# Variants of a minibinder against a glyoxalase-related protein

The target is a glyoxalase-related protein domain-containing protein from Rhodobacterales.

Target sequence: MTRGEAKARARAMRDIAAKMGERLSQGAALDRVARDAGHRDWNAMSATLTDGWTVPDRVTGRYLGQPFTAKVLEARTVRPGWTRLCLVLDKPVDAVQFESFSSLRHRVTGTVGPKGTSAEKTSDGTPHLLIDL

Starting binder sequence: SNKYLGYNEVMQIELVVDDLSADPEIEAEFLKFLREELKKRGKTFLNITSKQFLEIYEEFLPKIGQ

In silico complex, binder last:
């Protein structure tokens, strides 16, 4: 779980509490998120969290050096701080540059870490997918 | 807004709240159900765990026929 995910859960708990006519402070909500995850309190949990980003509905970035705008179709946490994304591109990108061959894609995937860069890389070490954070 | 989420992540409290906010009539019915369930248990929302909240939400889901 990322720091952003923990804060989103705390916000959801506070929203439900308010709708039930009860007051829940930010600190108490974070402590509850921490206890649900098996930690004593928020201070104990926050020391173990990764500095990941919260996956938005829409992202911008580059794929194989080509700029894109996209909707996030799927986002699945594969390990702490790393997310498998499936993106639906607003405009297609050329997924393959093989001599004079090209293949347009409307969907791209990648496993994106805390800095918004994919684990999948070209032979020169450039990430296939870069998300603008 | 995501159509395809990971397996167990779908049943997190933030996703439940997001689903409820999309349909105020279903939200009102769920809050009524939640109040009734908490009364039966002698609890308030602040006195239950997130696991207990999600269990109550899962009991509610069949009532909306979806």

Every structure and every effect on binding here is a computed estimate, and none has been measured.

Round 1. The replacement is F to L at position 45 of the binder, and the predicted outcome for binding is a large loss against the template, meaning the best design so far, here the starting one. F45 sits in a loop, resting against target M13, I16, A17 and R32 while its backbone hydrogen-bonds to target E22 and R32. With leucine, the binder cannot be placed reliably. In this background, the smaller side chain may leave too little hydrophobic contact.

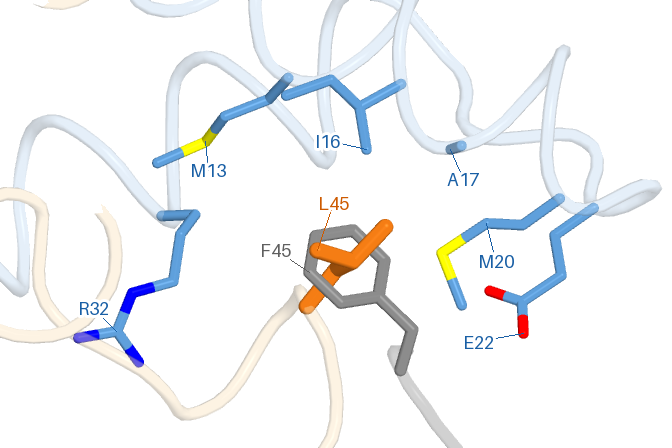
F to L at position 45, with the old side chain in gray, the new one in orange and target M13, I16, A17 and R32 among the residues in blue. Dashes in these pictures mark polar contacts in a single prediction; the text counts only contacts that most of the models share.

Round 2. As a result of F to D at position 45, predicted affinity is lost. The binding mode is again uncertain, and a carboxylate is presumably a poor partner for the mostly nonpolar patch under the ring. The contacts do not explain why aspartate costs less than leucine did.

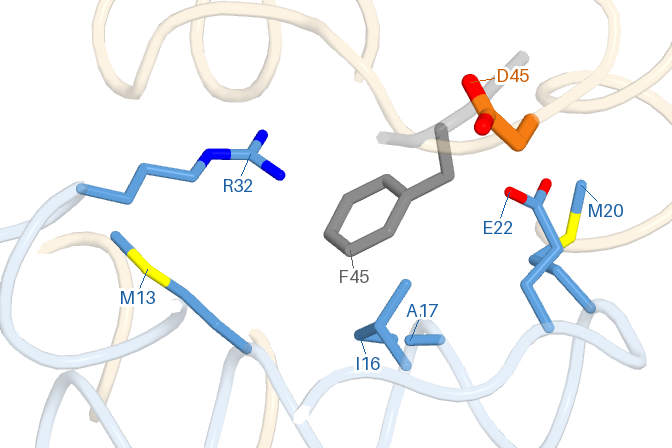
F to D at position 45, overlaid on the earlier pose near target M13, I16, A17 and R32.

Round 3. For L to E at position 34, the computed consequence for complex formation is a large loss. L34, on the binder's second helix, lies against target M20, and the variant finds no dependable docking. A charge probably sits badly against that methionine. The starting design remains the template.

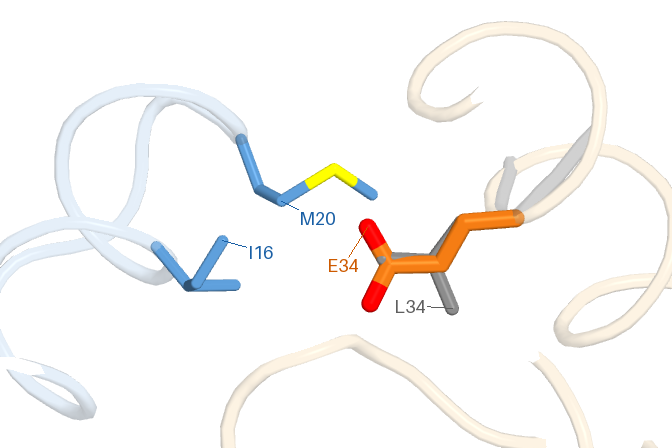
L to E at position 34, overlaid on the earlier pose beside target I16 and M20.

Round 4. With E to I at position 14, the binder is predicted to hold the target more tightly. On the first helix, E14 touches only target R9, with which it forms a salt bridge. Isoleucine gives up the charge pair but still meets R9, and reaches target A12, M13 and L73 as well. Broader nonpolar packing seems worth more than the salt bridge, although the binder also docks differently, so the gain may not be purely local. This variant becomes the template.

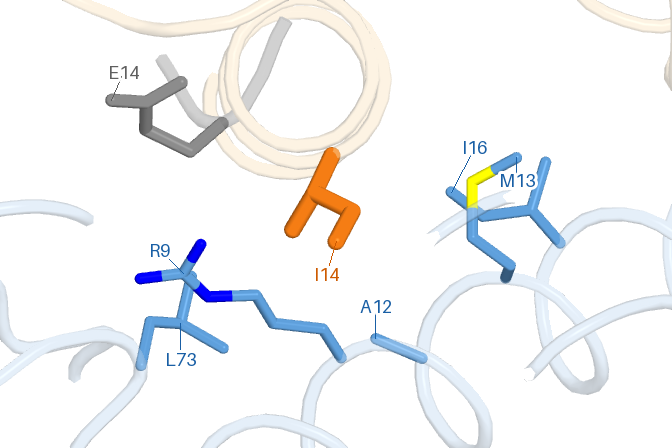
E to I at position 14 among target R9, A12, M13 and L73, with the old binder superposed on the new pose.

Round 5. The modelled effect of L to T at position 15 together with F to D at position 45, judged against the new template, is a sharp reduction in binding. Binder L15, on the first helix, contacts target C86 and R107, while F45 now covers target M13, I16, A17 and M20. Both replacements make a hydrophobic contact more polar, and no trustworthy complex emerges. Their shares of the loss cannot be separated.

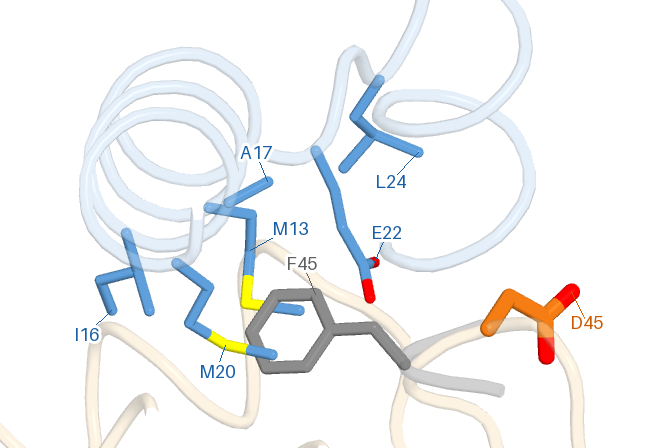
F to D at position 45, overlaid on the earlier pose near target M13, I16, A17 and M20.

Round 6. With L to M introduced at position 46, predicted affinity falls steeply. This loop leucine leans on target L24 and A28, and its backbone hydrogen-bonds to target R32. Methionine is also hydrophobic, yet the placement becomes doubtful. Its longer, more flexible chain may fit this spot less well than a branched leucine.

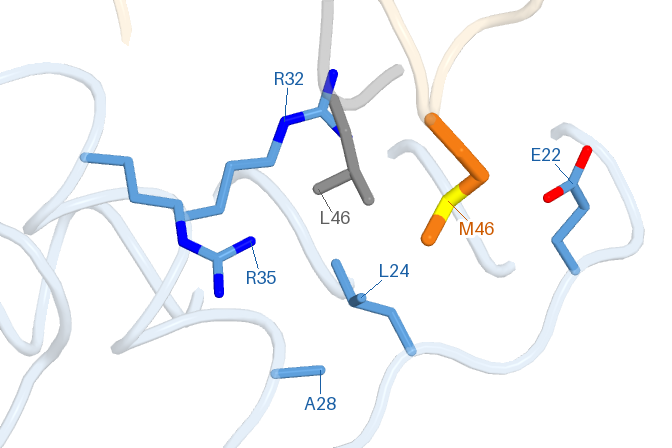
L to M at position 46, with target L24, A28 and R32.

Round 7. The expected binding outcome for L to Y at position 15, relative to the template, is a large loss. Leucine fits against target C86 and R107, whereas the tyrosine variant has no settled position on the target. The ring may be too bulky there, though no reliable structure shows a clash.

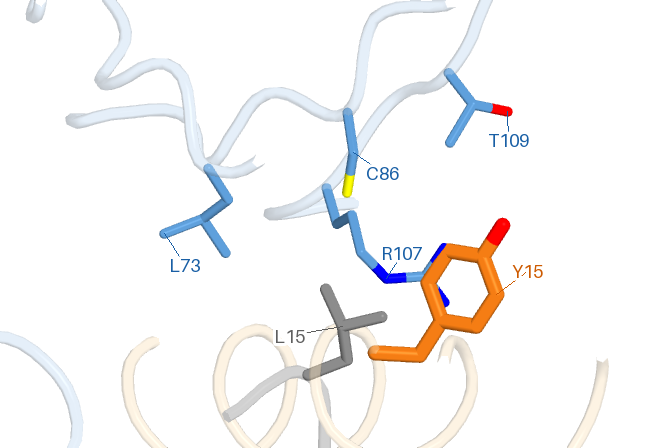
L to Y at position 15, overlaid on the earlier pose near target L73, C86, R107 and T109.

Round 8. As a result of F to Y at position 45, the binder loses predicted affinity. Tyrosine keeps the contacts with target M13, I16, A17 and M20 and adds target L24, but the backbone hydrogen bond to target R32 disappears. Making room for the hydroxyl may shift the loop, at a cost the extra packing does not repay.

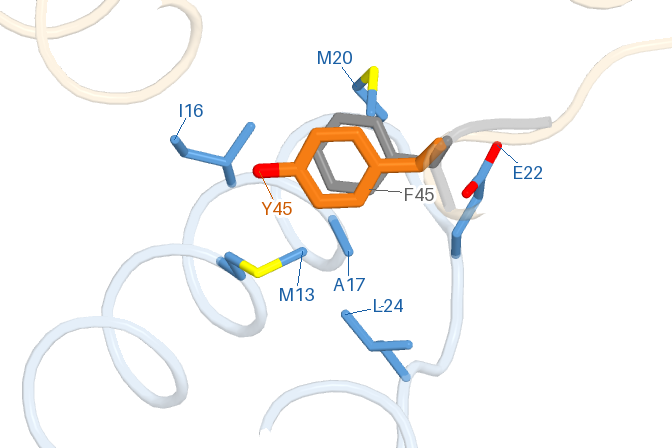
F to Y at position 45, with target M13, I16, A17, M20 and L24.

Round 9. For A to G at position 22, the predicted consequence is much poorer complex formation. Binder A22 only grazes target H106, which seems too little to explain why the docking becomes uncertain. It belongs to the first helix, however, and glycine's flexibility could loosen that structure.

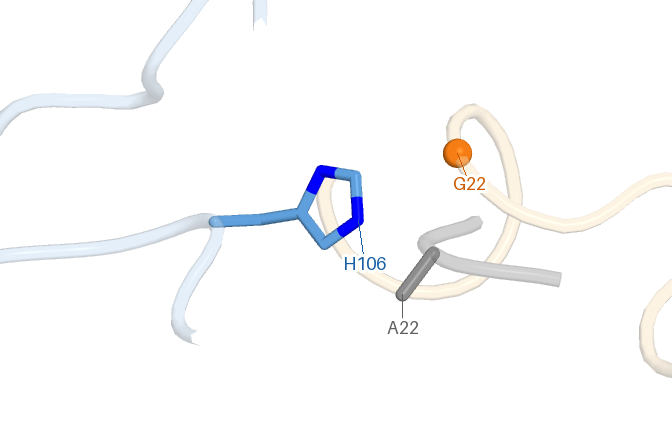
A to G at position 22, overlaid on the earlier pose beside target H106.

Round 10. With E to D at position 27, the modelled binder appears to bind far less tightly. E27 reaches from the second helix to form a salt bridge with target K19. Aspartate keeps the charge but is one methylene shorter, and the complex is no longer well defined. Length or helix stability may matter here, since aspartate is also the poorer helix former.

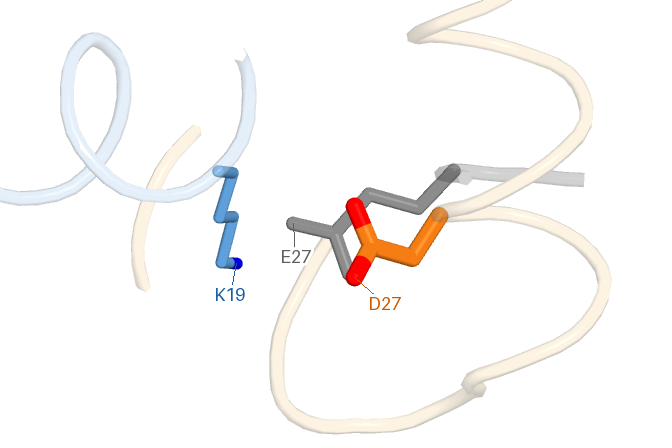
E to D at position 27, with target K19.

Round 11. The computed effect of A to D at position 28 is a large reduction in binding. Binder A28 has no persistent partner on the target and the variant cannot be docked with confidence, so the contacts offer no explanation. Aspartate may disturb the second helix itself.

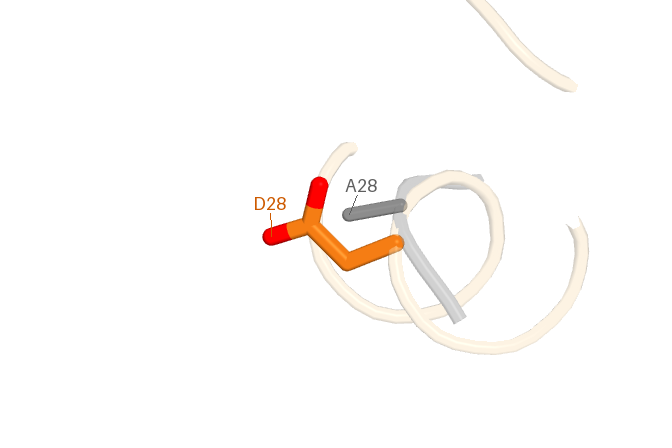
A to D at position 28, overlaid on the earlier pose, with no target residue near enough to draw.

Round 12. With F to L introduced at position 45, now on the template carrying I14, predicted affinity rises. Leucine lets go of target M13 and I16 but keeps A17, M20 and the backbone hydrogen bond to R32. Elsewhere, binder D18 gains packing and a salt bridge with target R107, and binder R35 meets target M20. This replacement cost heavily in round 1, and the two backgrounds differ only at position 14. Plausibly I14, by covering M13 and altering the docking, makes the ring dispensable. L45 is carried forward.

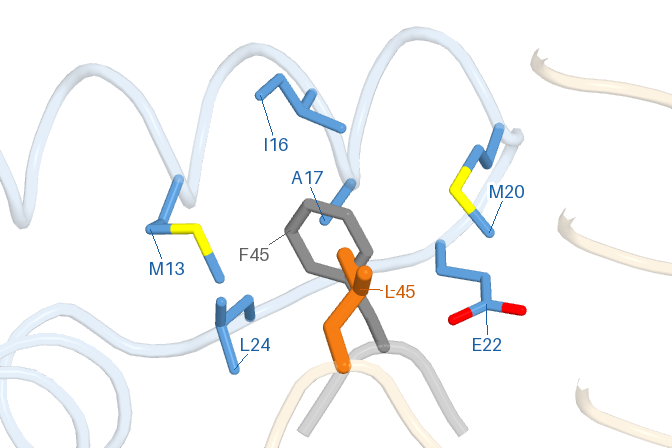
F to L at position 45, with target M13, I16, A17 and M20.

Round 13. The predicted binding outcome for E to A at position 9, compared with the template, is a large gain. E9, near the start of the first helix, presses against target D36, putting two negative charges together. Alanine removes that pairing, and its backbone hydrogen-bonds to D36. Relief of repulsion is the likely reason, letting the end of the helix settle against the aspartate. A9 joins the template.

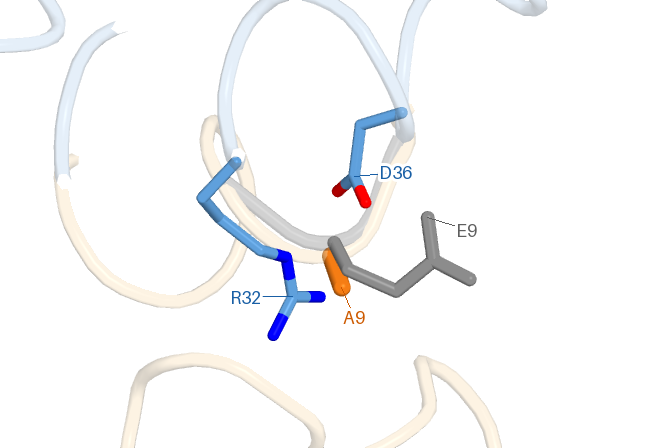
E to A at position 9, with target R32 and D36.

Round 14. As a result of N to Y at position 47, much of the computed affinity is lost. N47 merely brushes target R32, but it lies in the loop whose backbone holds that arginine. The variant has no reliable placement. Asparagine readily adopts backbone angles that tyrosine disfavors, so a distorted loop is one possibility.

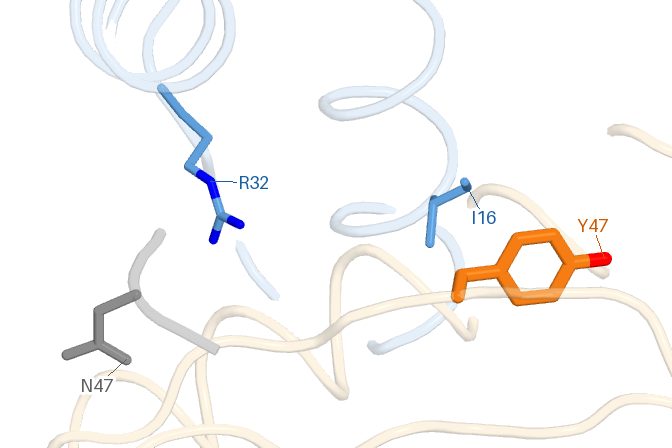
N to Y at position 47, overlaid on the earlier pose near target I16 and R32.

Round 15. For L to K at position 46, the modelled consequence for complex formation is a loss. Lysine still lies along target L24 and A28 and retains the backbone hydrogen bond to target R32, but the one that leucine now makes to target R35 is gone. As with methionine, a long, flexible side chain seems to seat the loop less well.

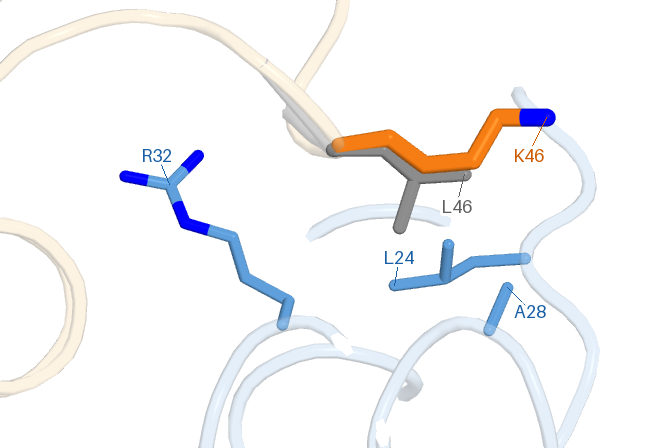
L to K at position 46 beside target L24, A28 and R32, with the old binder superposed on the new pose.

Round 16. With D to K at position 18 and E to D at position 58, the binder is expected to bind more tightly. These positions, on the first and third helices, make no lasting contact with the target before or after; the earlier salt bridge from D18 to target R107 is already absent in this template. The contacts therefore do not explain the gain, and neither replacement can be credited alone. Both are carried forward.

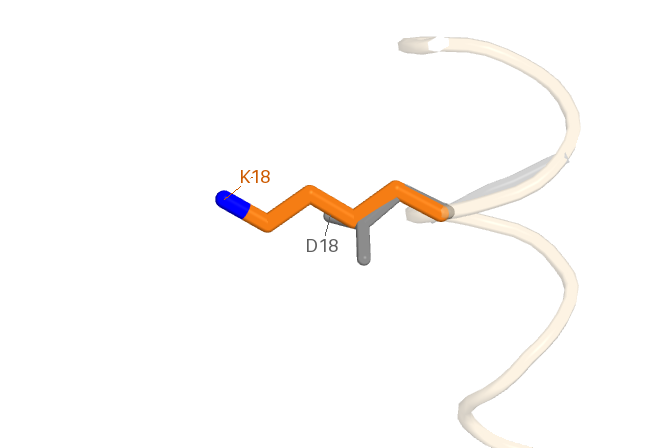
D to K at position 18, with no target residue near enough to draw.

Round 17. The effect of T to I at position 44, judged against the template, is a reduction in predicted binding. Neither residue engages the target consistently, so the cause is not evident at the interface. Threonine may help shape the loop just ahead of binder L45 and L46.

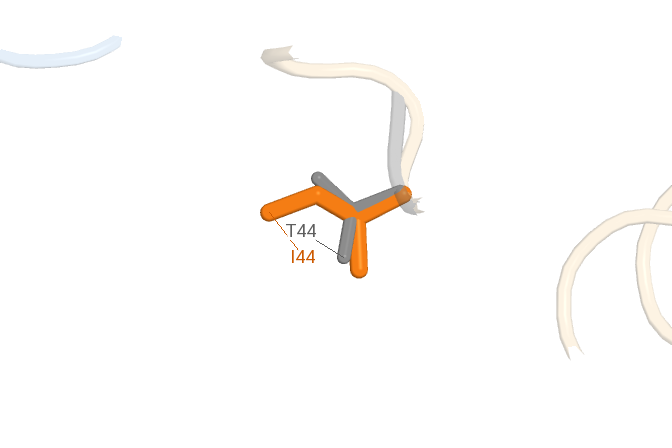
T to I at position 44, with the old binder superposed on the new pose and no target residue in range.

Round 18. With A to L at position 9 and E to D at position 27 introduced, computed affinity falls sharply. L9 touches target R32 but lacks alanine's backbone hydrogen bond to target D36, while D27 keeps the salt bridge to target K19. Binder I14 also loses target M13, and L45 loses its backbone bond to R32. The larger leucine may push the interface out of register, but D27 was damaging alone in round 10, so the loss cannot be assigned to position 9.

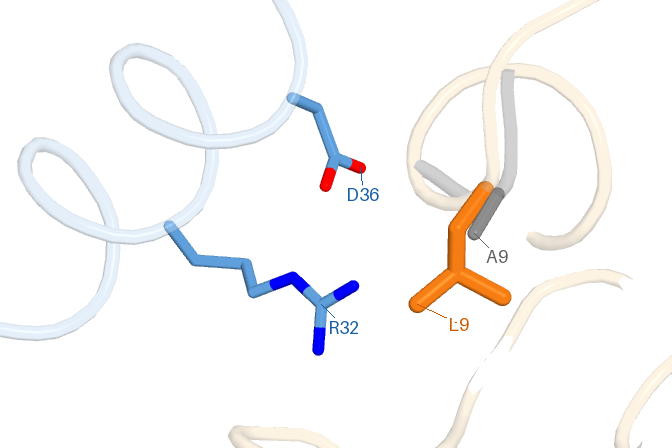
A to L at position 9, with target R32 and D36.

Round 19. The predicted binding outcome for L to V at position 45 is a large loss against the template. Valine keeps target M20 and picks up M13, but gives up A17 and the backbone hydrogen bond to R32. Farther off, binder A9, V10 and I13 lose contacts with target D36, V33 and M13, respectively. New ones, from binder N8, R35 and T44 to target D36, K19 and E22, apparently do not compensate. The shorter, beta-branched side chain may reposition the loop and shift the first helix with it.

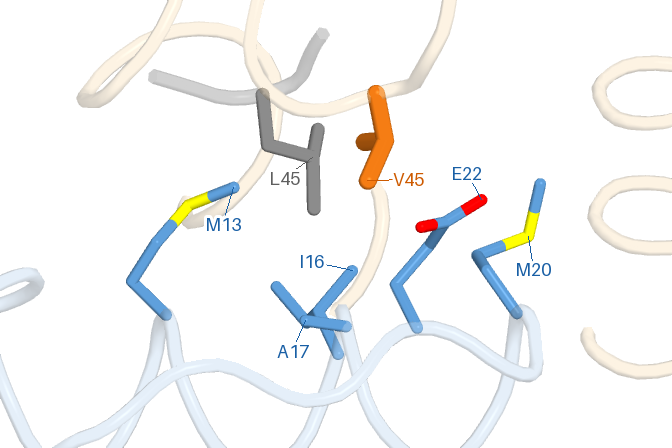
L to V at position 45, with target M13, I16, A17, M20 and E22.

The best design is the template from round 16, which differs from the start by A9, I14, K18, L45 and D58. It is predicted to bind far better than the starting design, and its interface is modelled with confidence.

Final binder sequence: SNKYLGYNAVMQIILVVKDLSADPEIEAEFLKFLREELKKRGKTLLNITSKQFLEIYDEFLPKIGQ

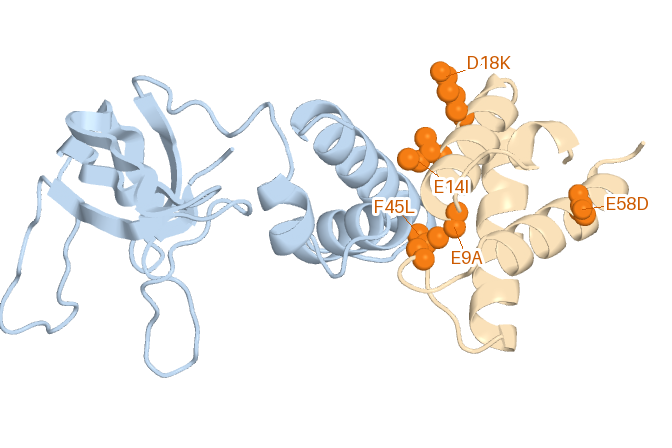
The whole final complex, with the target in pale blue, the binder in pale orange and the side chains that differ from the start as orange spheres.

The predictions favor a binder that covers the target's helical patch of A12, M13, I16, A17 and M20 with aliphatic side chains. Binder V10, I13, I14 and V17 supply these from the first helix, L31 and L34 from the second, and L45 from the loop. Leucine is preferred at position 45 only once I14 is present, and at position 46 it suits target L24 and A28 better than methionine or lysine does.

Around that patch, the models favor backbone hydrogen bonds from binder positions 45, 46 and 48 to target R32, a glutamate at 27 facing target K19, and a small, uncharged residue at 9 beside target D36. They disfavor acidic side chains at binder positions 9, 28, 34 and 45, tyrosine at 15, 45 and 47, and valine at 45. They also count against glycine at 22 and isoleucine at 44, where contact with the target is minimal and the binder's own shape may be what matters.